Stepwise substitutions in a nanobody modelled against an alphaproteobacterial ferroxidase

The target is a ferroxidase from Alphaproteobacteria, an enzyme that oxidizes ferrous iron to ferric iron; the chain used here may be one domain of it. The structures are computed, and the binding changes described are a model's predictions, not observations.

Target sequence: MSLDESQFHEIADTFLDELFDHLDEQIGDRADVDMEDGILNVELDAGGTYIINKHAPNKQIWLASPKSGASHYEYKDERWIGTRDGADLQNRLAEELNVTLS

The binder is a nanobody, and it serves as the first parent sequence.

Starting nanobody sequence: QVQLQESGGGSVQAGGSLKLSCAASGRVLSILTMGWFRQAPGQDREFVATILWGDLTVYADSVKGRFTISRDNAKNTGYLQMNSLKPEDTAVYYCAAYILLEGEEEEYEDYWGQGTQVTVSS

Predicted starting complex, target first:
Amino acid sequence: MSLDESQFHEIADTFLDELFDHLDEQIGDRADVDMEDGILNVELDAGGTYIINKHAPNKQIWLASPKSGASHYEYKDERWIGTRDGADLQNRLAEELNVTLS
Amino acid sequence: QVQLQESGGGSVQAGGSLKLSCAASGRVLSILTMGWFRQAPGQDREFVATILWGDLTVYADSVKGRFTISRDNAKNTGYLQMNSLKPEDTAVYYCAAYILLEGEEEEYEDYWGQGTQVTVSS
């Protein structure tokens, strides 16, 4: 079952909003966590910047990580799954940022 | 069918410089992101640098300030300028790209190059 554009934006925006809230709560004292125009930026005090945003043409969420580089995620079975390696986006972020996401 | 071909590897003394290239050929409509990873013997592959949409760049902490990633979209080629090289930079360097393929339908695929050796002697 493929998503239409409206469904994609609803699911992706909900995910990014919840991710923003979780990160701000857990690492807001060691990072500048900001959401603007649907782009989630995490600028670590220790150095390094994460960028997470939507890419509507192919209905994906894109991550740029200072630890793992660029990766691209499609929505499958209620999870965001990497096109290159099948990795779960939340699991990758949780491990790299040392946070708990649910 | 897309191929990524790395070049520019070699041996240099510590403090030296090298410039790597990664040329994409085949059914390339657009290169969306392009990046570099490296793998030293007995180590996991690690991220080095990526260039994104809008030519935004992200670097691993270990290379920030020393390495510069760039690209020439007209040539479907990315570059990694490596300055102030250290023995710790010794590795096989792999190019990776996320590419929109030529065709009737939008097709996005990940590609890896074969790797190029960089050796930095002390």

Both chains are numbered sequentially from the first residue shown, not by an antibody scheme. The modelled site on the target combines strand residues (His55, Gln60, Trp62, Ala64, Ser65, Ser68, Gly69, Ala70 and His72) with loop residues (Pro57, Asn58, Pro66, Lys67, Thr83 and Arg84). It therefore offers one large aromatic surface at Trp62, a run of small residues beside it, and positive charge at Arg84. In the starting model, the binder's CDR1 and CDR2 lie over Trp62 and the small residues, framework residue Phe47 covers Pro66 to Gly69, and CDR3 reaches Gln60, Asn58, Thr83 and Arg84. Each trial below changes the current parent sequence, which is replaced only when predicted affinity improves.

Trial 1. The substitutions are Trp53Arg/Asp110Gly. In the parent sequence, Trp53 in CDR2 packs against target Trp62, while Asp110 in CDR3 hydrogen-bonds to Thr83 and forms a salt bridge with Arg84. Predicted affinity falls sharply, and the parent sequence stands. The model does not settle on a placement for either new residue. A likely factor is that glycine has no side chain with which to answer the positive charge of Arg84.

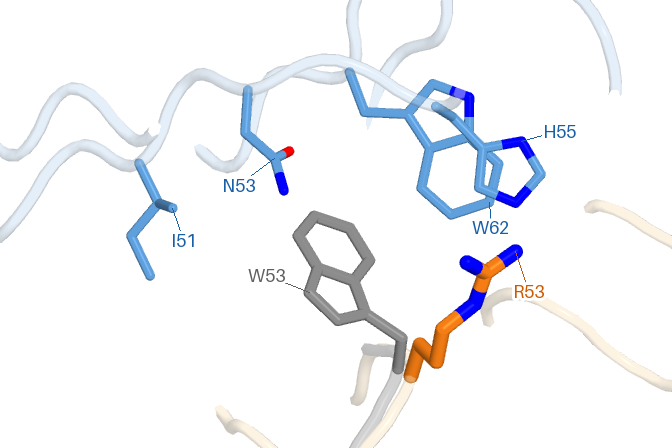
Close-up of Trp53Arg laid onto the earlier design's pose, with the old side chain gray, the new one orange and target residues including Trp62 and His55 blue. These views use one predicted model apiece and draw its polar contacts as dashes; a bond that most other predictions lack is treated as absent in the text.

Trial 2. Leu32Pro/Val58Ala alters CDR1 and CDR2 together. Leu32 packs against target Trp62, and Val58 against Pro66. With both substitutions in place, predicted affinity decreases by a large margin, so neither is kept. Pro32 still meets Trp62, but Ala58 only grazes Thr49 and Ala64, and Phe47 loses its contact with Lys67. Alanine's smaller nonpolar surface probably gives the target less to pack against.

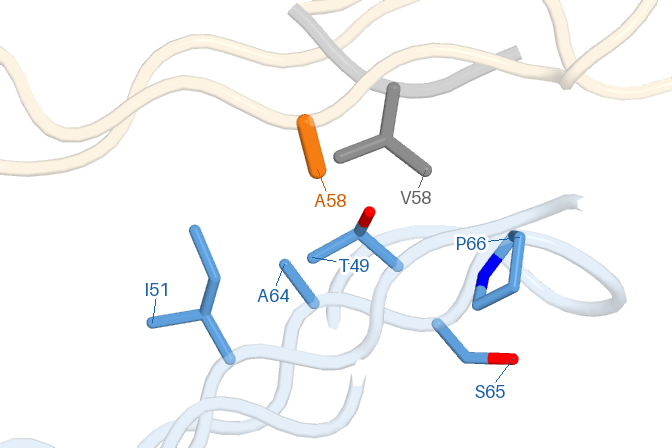
Close-up of Val58Ala, with target residues Thr49, Ile51, Ala64, Ser65 and Pro66.

Trial 3. Two CDR3 residues change in Tyr108Phe/Asp110Val. Tyr108 packs against target Asn58; Asp110 holds Thr83 through a hydrogen bond and Arg84 through a salt bridge. The outcome is a large fall in predicted affinity, and the parent sequence is retained. Neither new side chain has a reliable modelled position. Valine carries no charge, so the loss of the partner for Arg84 is a plausible cause, though the pair cannot be separated.

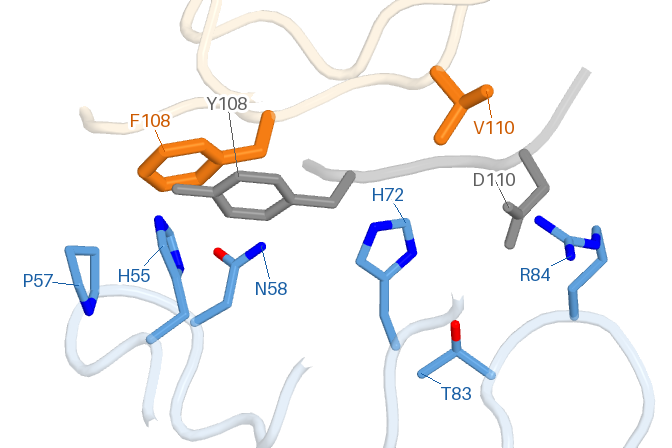
Close-up of Tyr108Phe and Asp110Val, with target residues including Asn58, Thr83 and Arg84.

Trial 4. Leu32Ile/Tyr98Pro pairs a CDR1 substitution with one in CDR3. Leu32 rests on target Trp62. Tyr98 packs against Gln60, Trp62 and His72 and also hydrogen-bonds to Gln60. Predicted affinity falls steeply, leaving the parent sequence as it was. The new contacts cannot be read with confidence. Proline has neither the aromatic ring nor the hydroxyl of tyrosine, which may account for much of the loss.

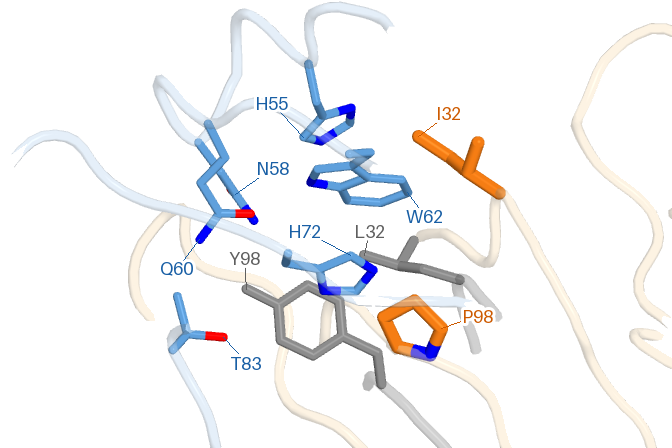
Close-up of Tyr98Pro and Leu32Ile, with target residues including Gln60, Trp62 and His72.

Trial 5. Leu32Pro/Tyr98Trp tests another aromatic residue at position 98. As before, Leu32 touches target Trp62, and Tyr98 combines packing on Gln60, Trp62 and His72 with a hydrogen bond to Gln60. Again predicted affinity drops far below that of the parent sequence, which is kept. Pro32 remains on Trp62, and Trp98 packs on the same three residues, but the hydrogen bond disappears, as does the contact between Phe47 and Lys67. It seems that ring packing alone does not replace the tyrosine's polar contact.

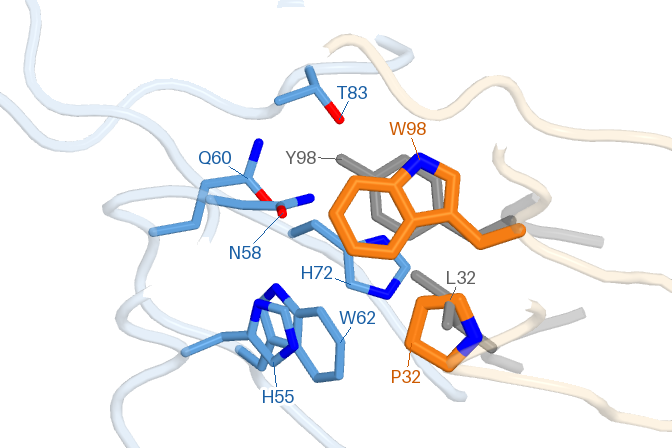
Close-up of Tyr98Trp and Leu32Pro, with target residues including Gln60, Trp62 and His72.

Trial 6. Both substitutions in Leu52Met/Val58Leu fall in CDR2. Leu52 packs against target Ala64, and Val58 against Pro66. Here predicted affinity rises clearly, and both substitutions pass into the parent sequence. Met52 keeps the contact with Ala64, whereas Leu58 moves from Pro66 to Ala64 and Ser65. The longer nonpolar side chain at position 58 may cover the small strand residues better, but the two effects are not isolated.

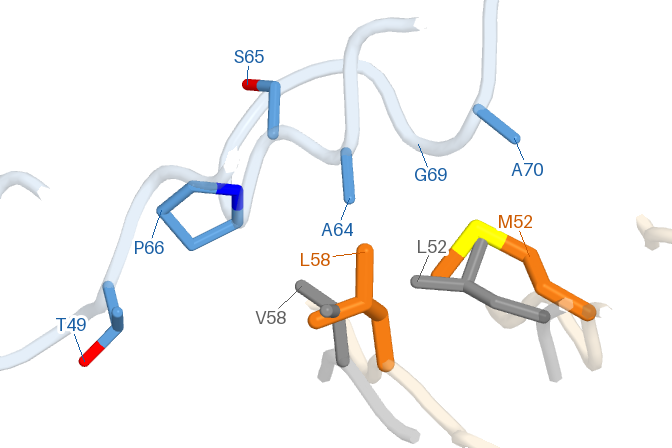
Close-up of Val58Leu and Leu52Met, with target residues including Ala64, Ser65, Pro66 and Ala70.

Trial 7. Thr33His/Trp53Gln changes CDR1 and CDR2. Thr33 packs on target Ala70 and His72 and hydrogen-bonds to His72, while Trp53 lies against Trp62. Predicted affinity decreases greatly, and the substitutions are dropped. His33 reproduces the contacts of Thr33, but Gln53 finds no lasting contact, and Asp110 loses a hydrogen bond to the backbone of Arg84. That lost polar contact may contribute, although the contacts do not fully explain so large a fall.

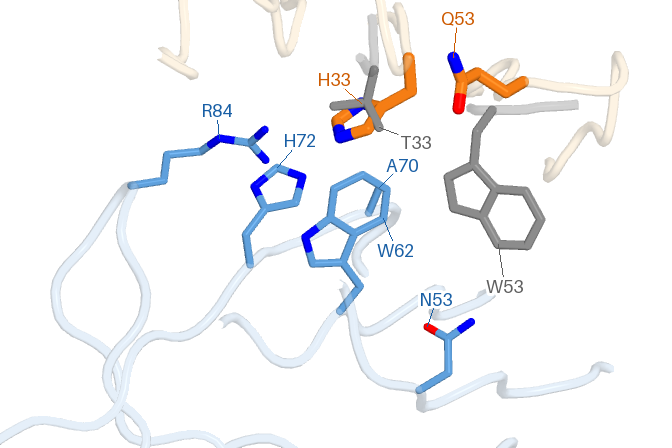
Close-up of Thr33His and Trp53Gln, with target residues including Trp62, Ala70, His72 and Arg84.

Trial 8. In Leu32Phe/Tyr98Phe, both positions receive phenylalanine. The residues replaced are Leu32, on target Trp62, and Tyr98, which packs on Gln60, Trp62 and His72 and hydrogen-bonds to Gln60. The model returns a much lower predicted affinity, so the parent sequence does not change. It gives no dependable placement for either ring. Phenylalanine lacks the hydroxyl of tyrosine and cannot hydrogen-bond to Gln60 through its side chain, a probable part of the cost.

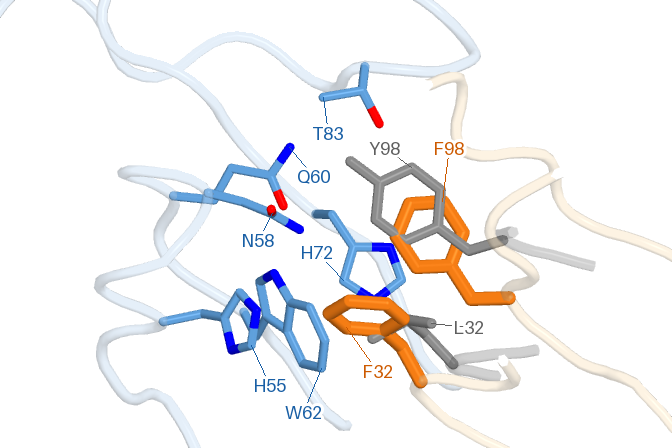
Close-up of Tyr98Phe and Leu32Phe, with target residues including Gln60, Trp62 and His72.

Trial 9. Thr33Asp/Trp53Leu returns to the two positions of trial 7. Thr33 contacts target Ala70 and His72, with a hydrogen bond to the latter, and Trp53 packs against Trp62. Predicted affinity increases clearly, and Asp33 and Leu53 join the parent sequence. Asp33 keeps its contact with Ala70 and the hydrogen bond to His72, and adds a salt bridge with Arg84. Leu53 has no steady contact, and Phe47 no longer packs on Pro66. The new pairing of opposite charges is the likeliest source of the gain, and it appears to outweigh the lost contacts.

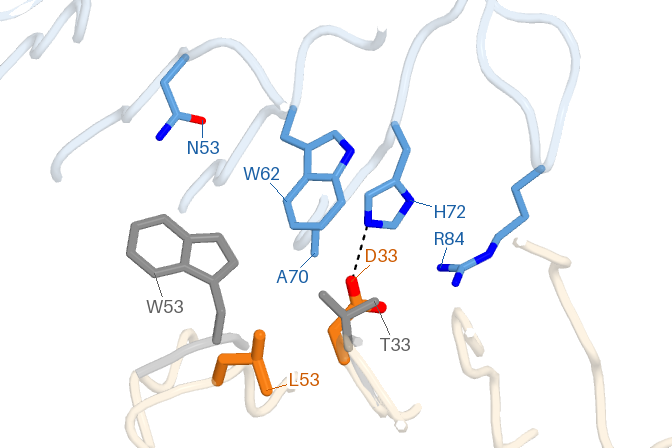
Close-up of Thr33Asp and Trp53Leu, with target residues including Trp62, Ala70, His72 and Arg84.

Trial 10. Leu58Met/Tyr98Trp acts on CDR2 and CDR3. Leu58 now packs against target Ala64 and Gly69; Tyr98 packs on Trp62 and His72 and hydrogen-bonds to Gln60. A large drop in predicted affinity follows, and neither substitution is adopted. Because the model places neither new side chain confidently, the contacts do not show which one matters more. The loss of the tyrosine hydroxyl is one possible reason.

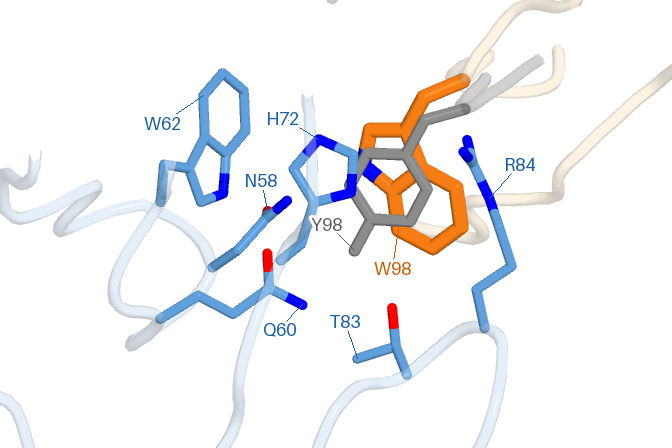
Close-up of Tyr98Trp, with target residues including Gln60, Trp62, His72 and Arg84.

Trial 11. Tyr98Phe/Asp110Asn makes two small changes in CDR3. Tyr98 has its hydrogen bond to target Gln60 and its packing on Trp62 and His72. Asp110 hydrogen-bonds to Thr83 and to the backbone of Arg84, packs on both residues, and forms a salt bridge with Arg84. Predicted affinity falls far below the parent sequence, which remains in place. Phe98 keeps the packing but not the hydrogen bond, and Asn110 only packs on Arg84. Since both shapes change little, the missing hydroxyl and negative charge probably matter, in unknown proportion.

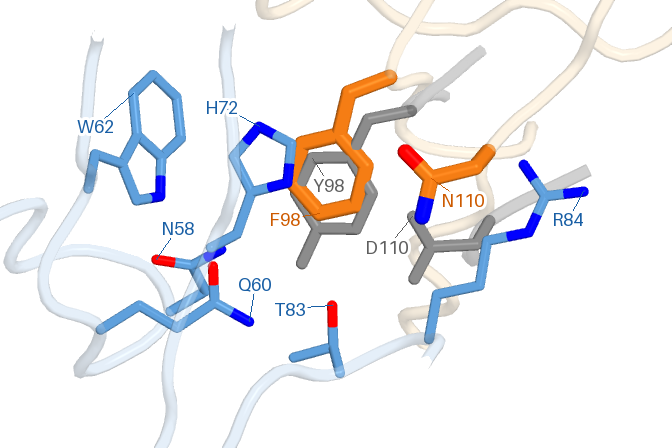
Close-up of Tyr98Phe and Asp110Asn, with target residues including Gln60, Trp62, Thr83 and Arg84.

Trial 12. The same positions are altered in Tyr98Asn/Asp110Glu. Tyr98 bonds to target Gln60 and packs on Trp62 and His72, and Asp110 engages Thr83 and Arg84 through hydrogen bonds and a salt bridge. The prediction is again a marked decrease in affinity, and the parent sequence is preserved. No trustworthy contacts are available for the new residues. Asparagine offers no aromatic ring to Trp62, a likely handicap; whether the longer, still negative glutamate also does harm is unclear.

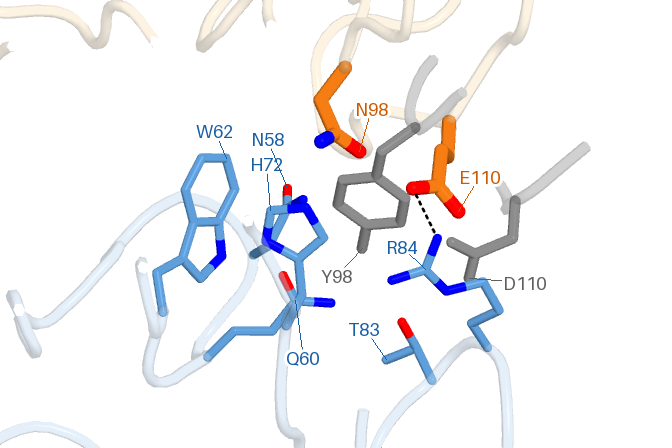
Close-up of Tyr98Asn and Asp110Glu, with target residues including Gln60, Trp62, Thr83 and Arg84.

Trial 13. Leu58Ser/Asp110His combines a CDR2 and a CDR3 substitution. Leu58 packs on target Ala64 and Gly69, and Asp110 makes its hydrogen bonds and salt bridge at Thr83 and Arg84. Predicted affinity declines heavily, so both are discarded. Ser58 makes only faint contact with Thr49, Ser65 and Pro66. His110 still hydrogen-bonds to Thr83 and Arg84, but its salt bridge is gone, and so is that of Asp33. Losing negative charge opposite Arg84 is a reasonable explanation, with the weaker nonpolar contact at position 58 a possible addition.

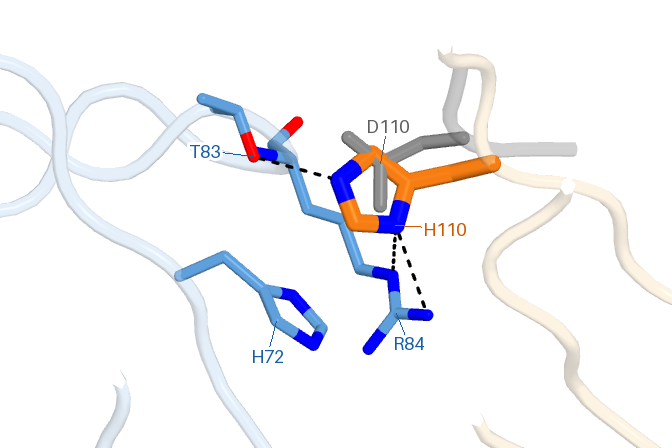
Close-up of Asp110His, with target residues His72, Thr83 and Arg84.

Trial 14. Tyr108His/Asp110Val revisits the end of CDR3. Tyr108 now packs on target His55 and Asn58, and Asp110 is bound to Thr83 and Arg84 as described above. Predicted affinity falls by a wide margin, and the parent sequence carries on unaltered. Neither replacement is placed with confidence. As in trial 3, uncharged valine cannot pair with Arg84, which may explain part of the fall.

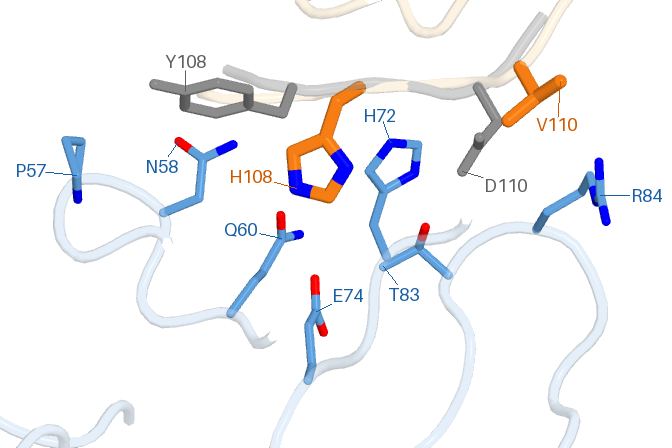
Close-up of Asp110Val and Tyr108His, with target residues including Asn58, His72, Thr83 and Arg84.

Trial 15. Asp33Tyr/Asp110Tyr replaces two acidic residues, each of which forms a salt bridge with target Arg84. Asp33 also contacts Ala70 and His72, and Asp110 also contacts Thr83. Predicted affinity decreases strongly, and both aspartates stay. Tyr33 packs on Trp62 and Ala70 and hydrogen-bonds to His72; Tyr110 packs on His72 and Arg84 and hydrogen-bonds to Arg84. Met52 and Leu53 shift onto Trp62, while Met52 leaves Ala64 and Ala70. The added aromatic contacts apparently do not make up for two lost negative charges.

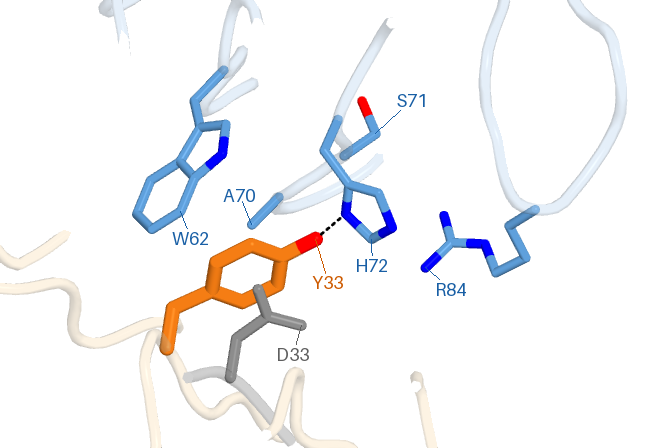
Close-up of Asp33Tyr, with target residues including Trp62, Ala70, His72 and Arg84.

Trial 16. Val28Ile/Leu29Ser lies in CDR1, where neither original residue has a steady contact with the target. Predicted affinity rises clearly, and the parent sequence takes up both substitutions. Ile28 and Ser29 make no steady contact either, so the interface does not explain the gain, and the share of each substitution is unknown.

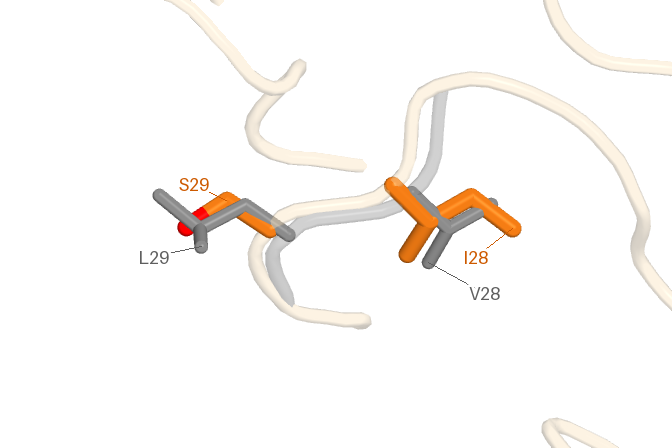
Close-up of Val28Ile and Leu29Ser, with no target residue near enough to be drawn.

Trial 17. Ala97Tyr/Tyr108Gln changes two CDR3 positions. Ala97 comes only marginally near target Arg84, and Tyr108 packs on His55 and Asn58. Predicted affinity falls considerably, and the parent sequence is not replaced. Tyr97 has no steady contact, and Gln108 keeps Asn58 but not His55. Elsewhere, Leu53 gains Trp62, but Asp33 loses its salt bridge with Arg84, Leu58 its contact with Gly69, and Asp110 its packing on Thr83. The broken charge pair is a likely contributor.

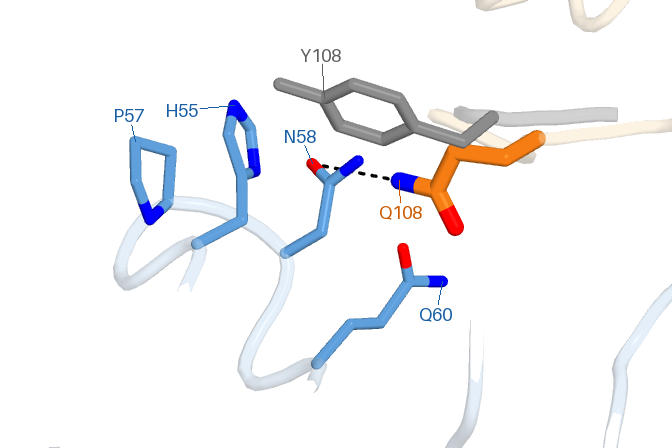
Close-up of Tyr108Gln, with target residues His55, Pro57, Asn58 and Gln60.

Trial 18. Leu53Trp/Leu58Val restores the starting residues at two CDR2 positions. Leu53 has no steady contact, whereas Leu58 packs on target Ala64 and Gly69. Predicted affinity is much reduced, and the parent sequence holds. Trp53 does not regain a steady contact, and Val58 goes back to Pro66. The salt bridge of Asp33 and the packing of Asp110 on Thr83 are also lost. The shorter valine probably covers the small strand residues less well, though the substitutions are not separated.

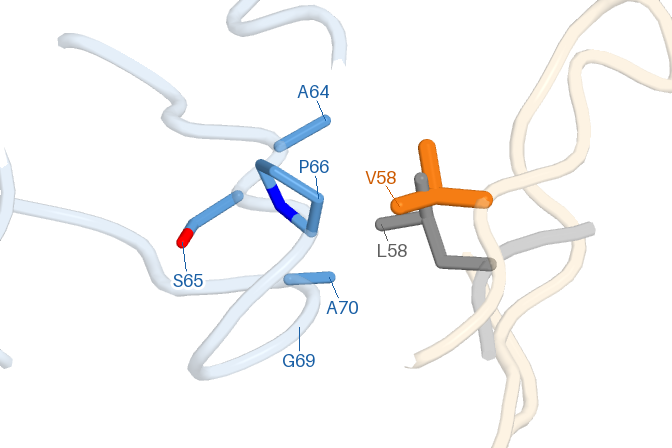
Close-up of Leu58Val, with target residues including Ala64, Pro66, Gly69 and Ala70.

The best design overall is the parent sequence established in trial 16. It differs from the starting nanobody by Val28Ile/Leu29Ser/Thr33Asp/Leu52Met/Trp53Leu/Val58Leu, and its predicted affinity is far higher.

Final nanobody sequence: QVQLQESGGGSVQAGGSLKLSCAASGRISSILDMGWFRQAPGQDREFVATIMLGDLTLYADSVKGRFTISRDNAKNTGYLQMNSLKPEDTAVYYCAAYILLEGEEEEYEDYWGQGTQVTVSS

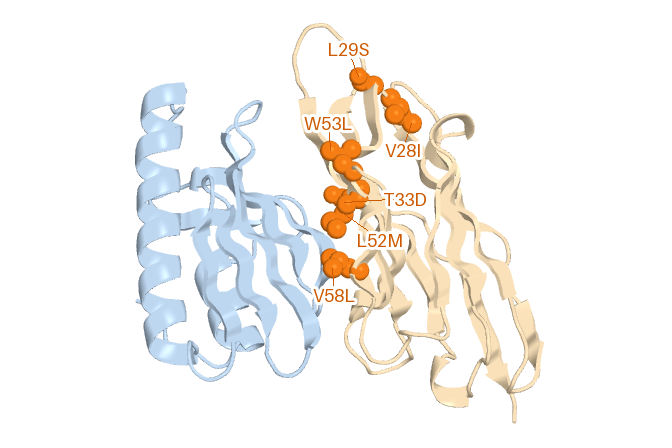
The whole final complex, with the target pale blue, the binder pale orange and the side chains that differ from the start shown as orange spheres.

What this target wants from a binder, as far as the predictions show, is negative charge facing Arg84, a tyrosine by Gln60 and Trp62, and nonpolar side chains over the small strand residues. At position 110, the predictions favor aspartate: glycine, valine, asparagine, glutamate, histidine and tyrosine all accompany large losses, though always alongside a second substitution. Position 33 also favors aspartate, which adds a second salt bridge to Arg84. At position 98, tyrosine both packs and hydrogen-bonds, and no replacement tried matches it; tryptophan and phenylalanine can keep the packing yet lose the bond to Gln60. Tyr108 is likewise best left alone, on less direct evidence.

In CDR2, leucine at position 58 is favored over valine, alanine, serine and methionine, with Met52 beside it on Ala64 and Ala70. Position 53 need not touch Trp62, since the best design has a leucine there without steady contact. Leu32 does pack on Trp62, and proline, isoleucine and phenylalanine all appear in weaker designs, but never alone. The gain from Ile28 and Ser29 shows that substitutions away from the interface can matter for reasons the contacts do not reveal. The main things to avoid are removing acidic groups near Arg84, trading Tyr98 for a ring without its hydroxyl, and shortening the side chain at position 58. Because every trial changes two residues at once, these preferences are best tested with single substitutions.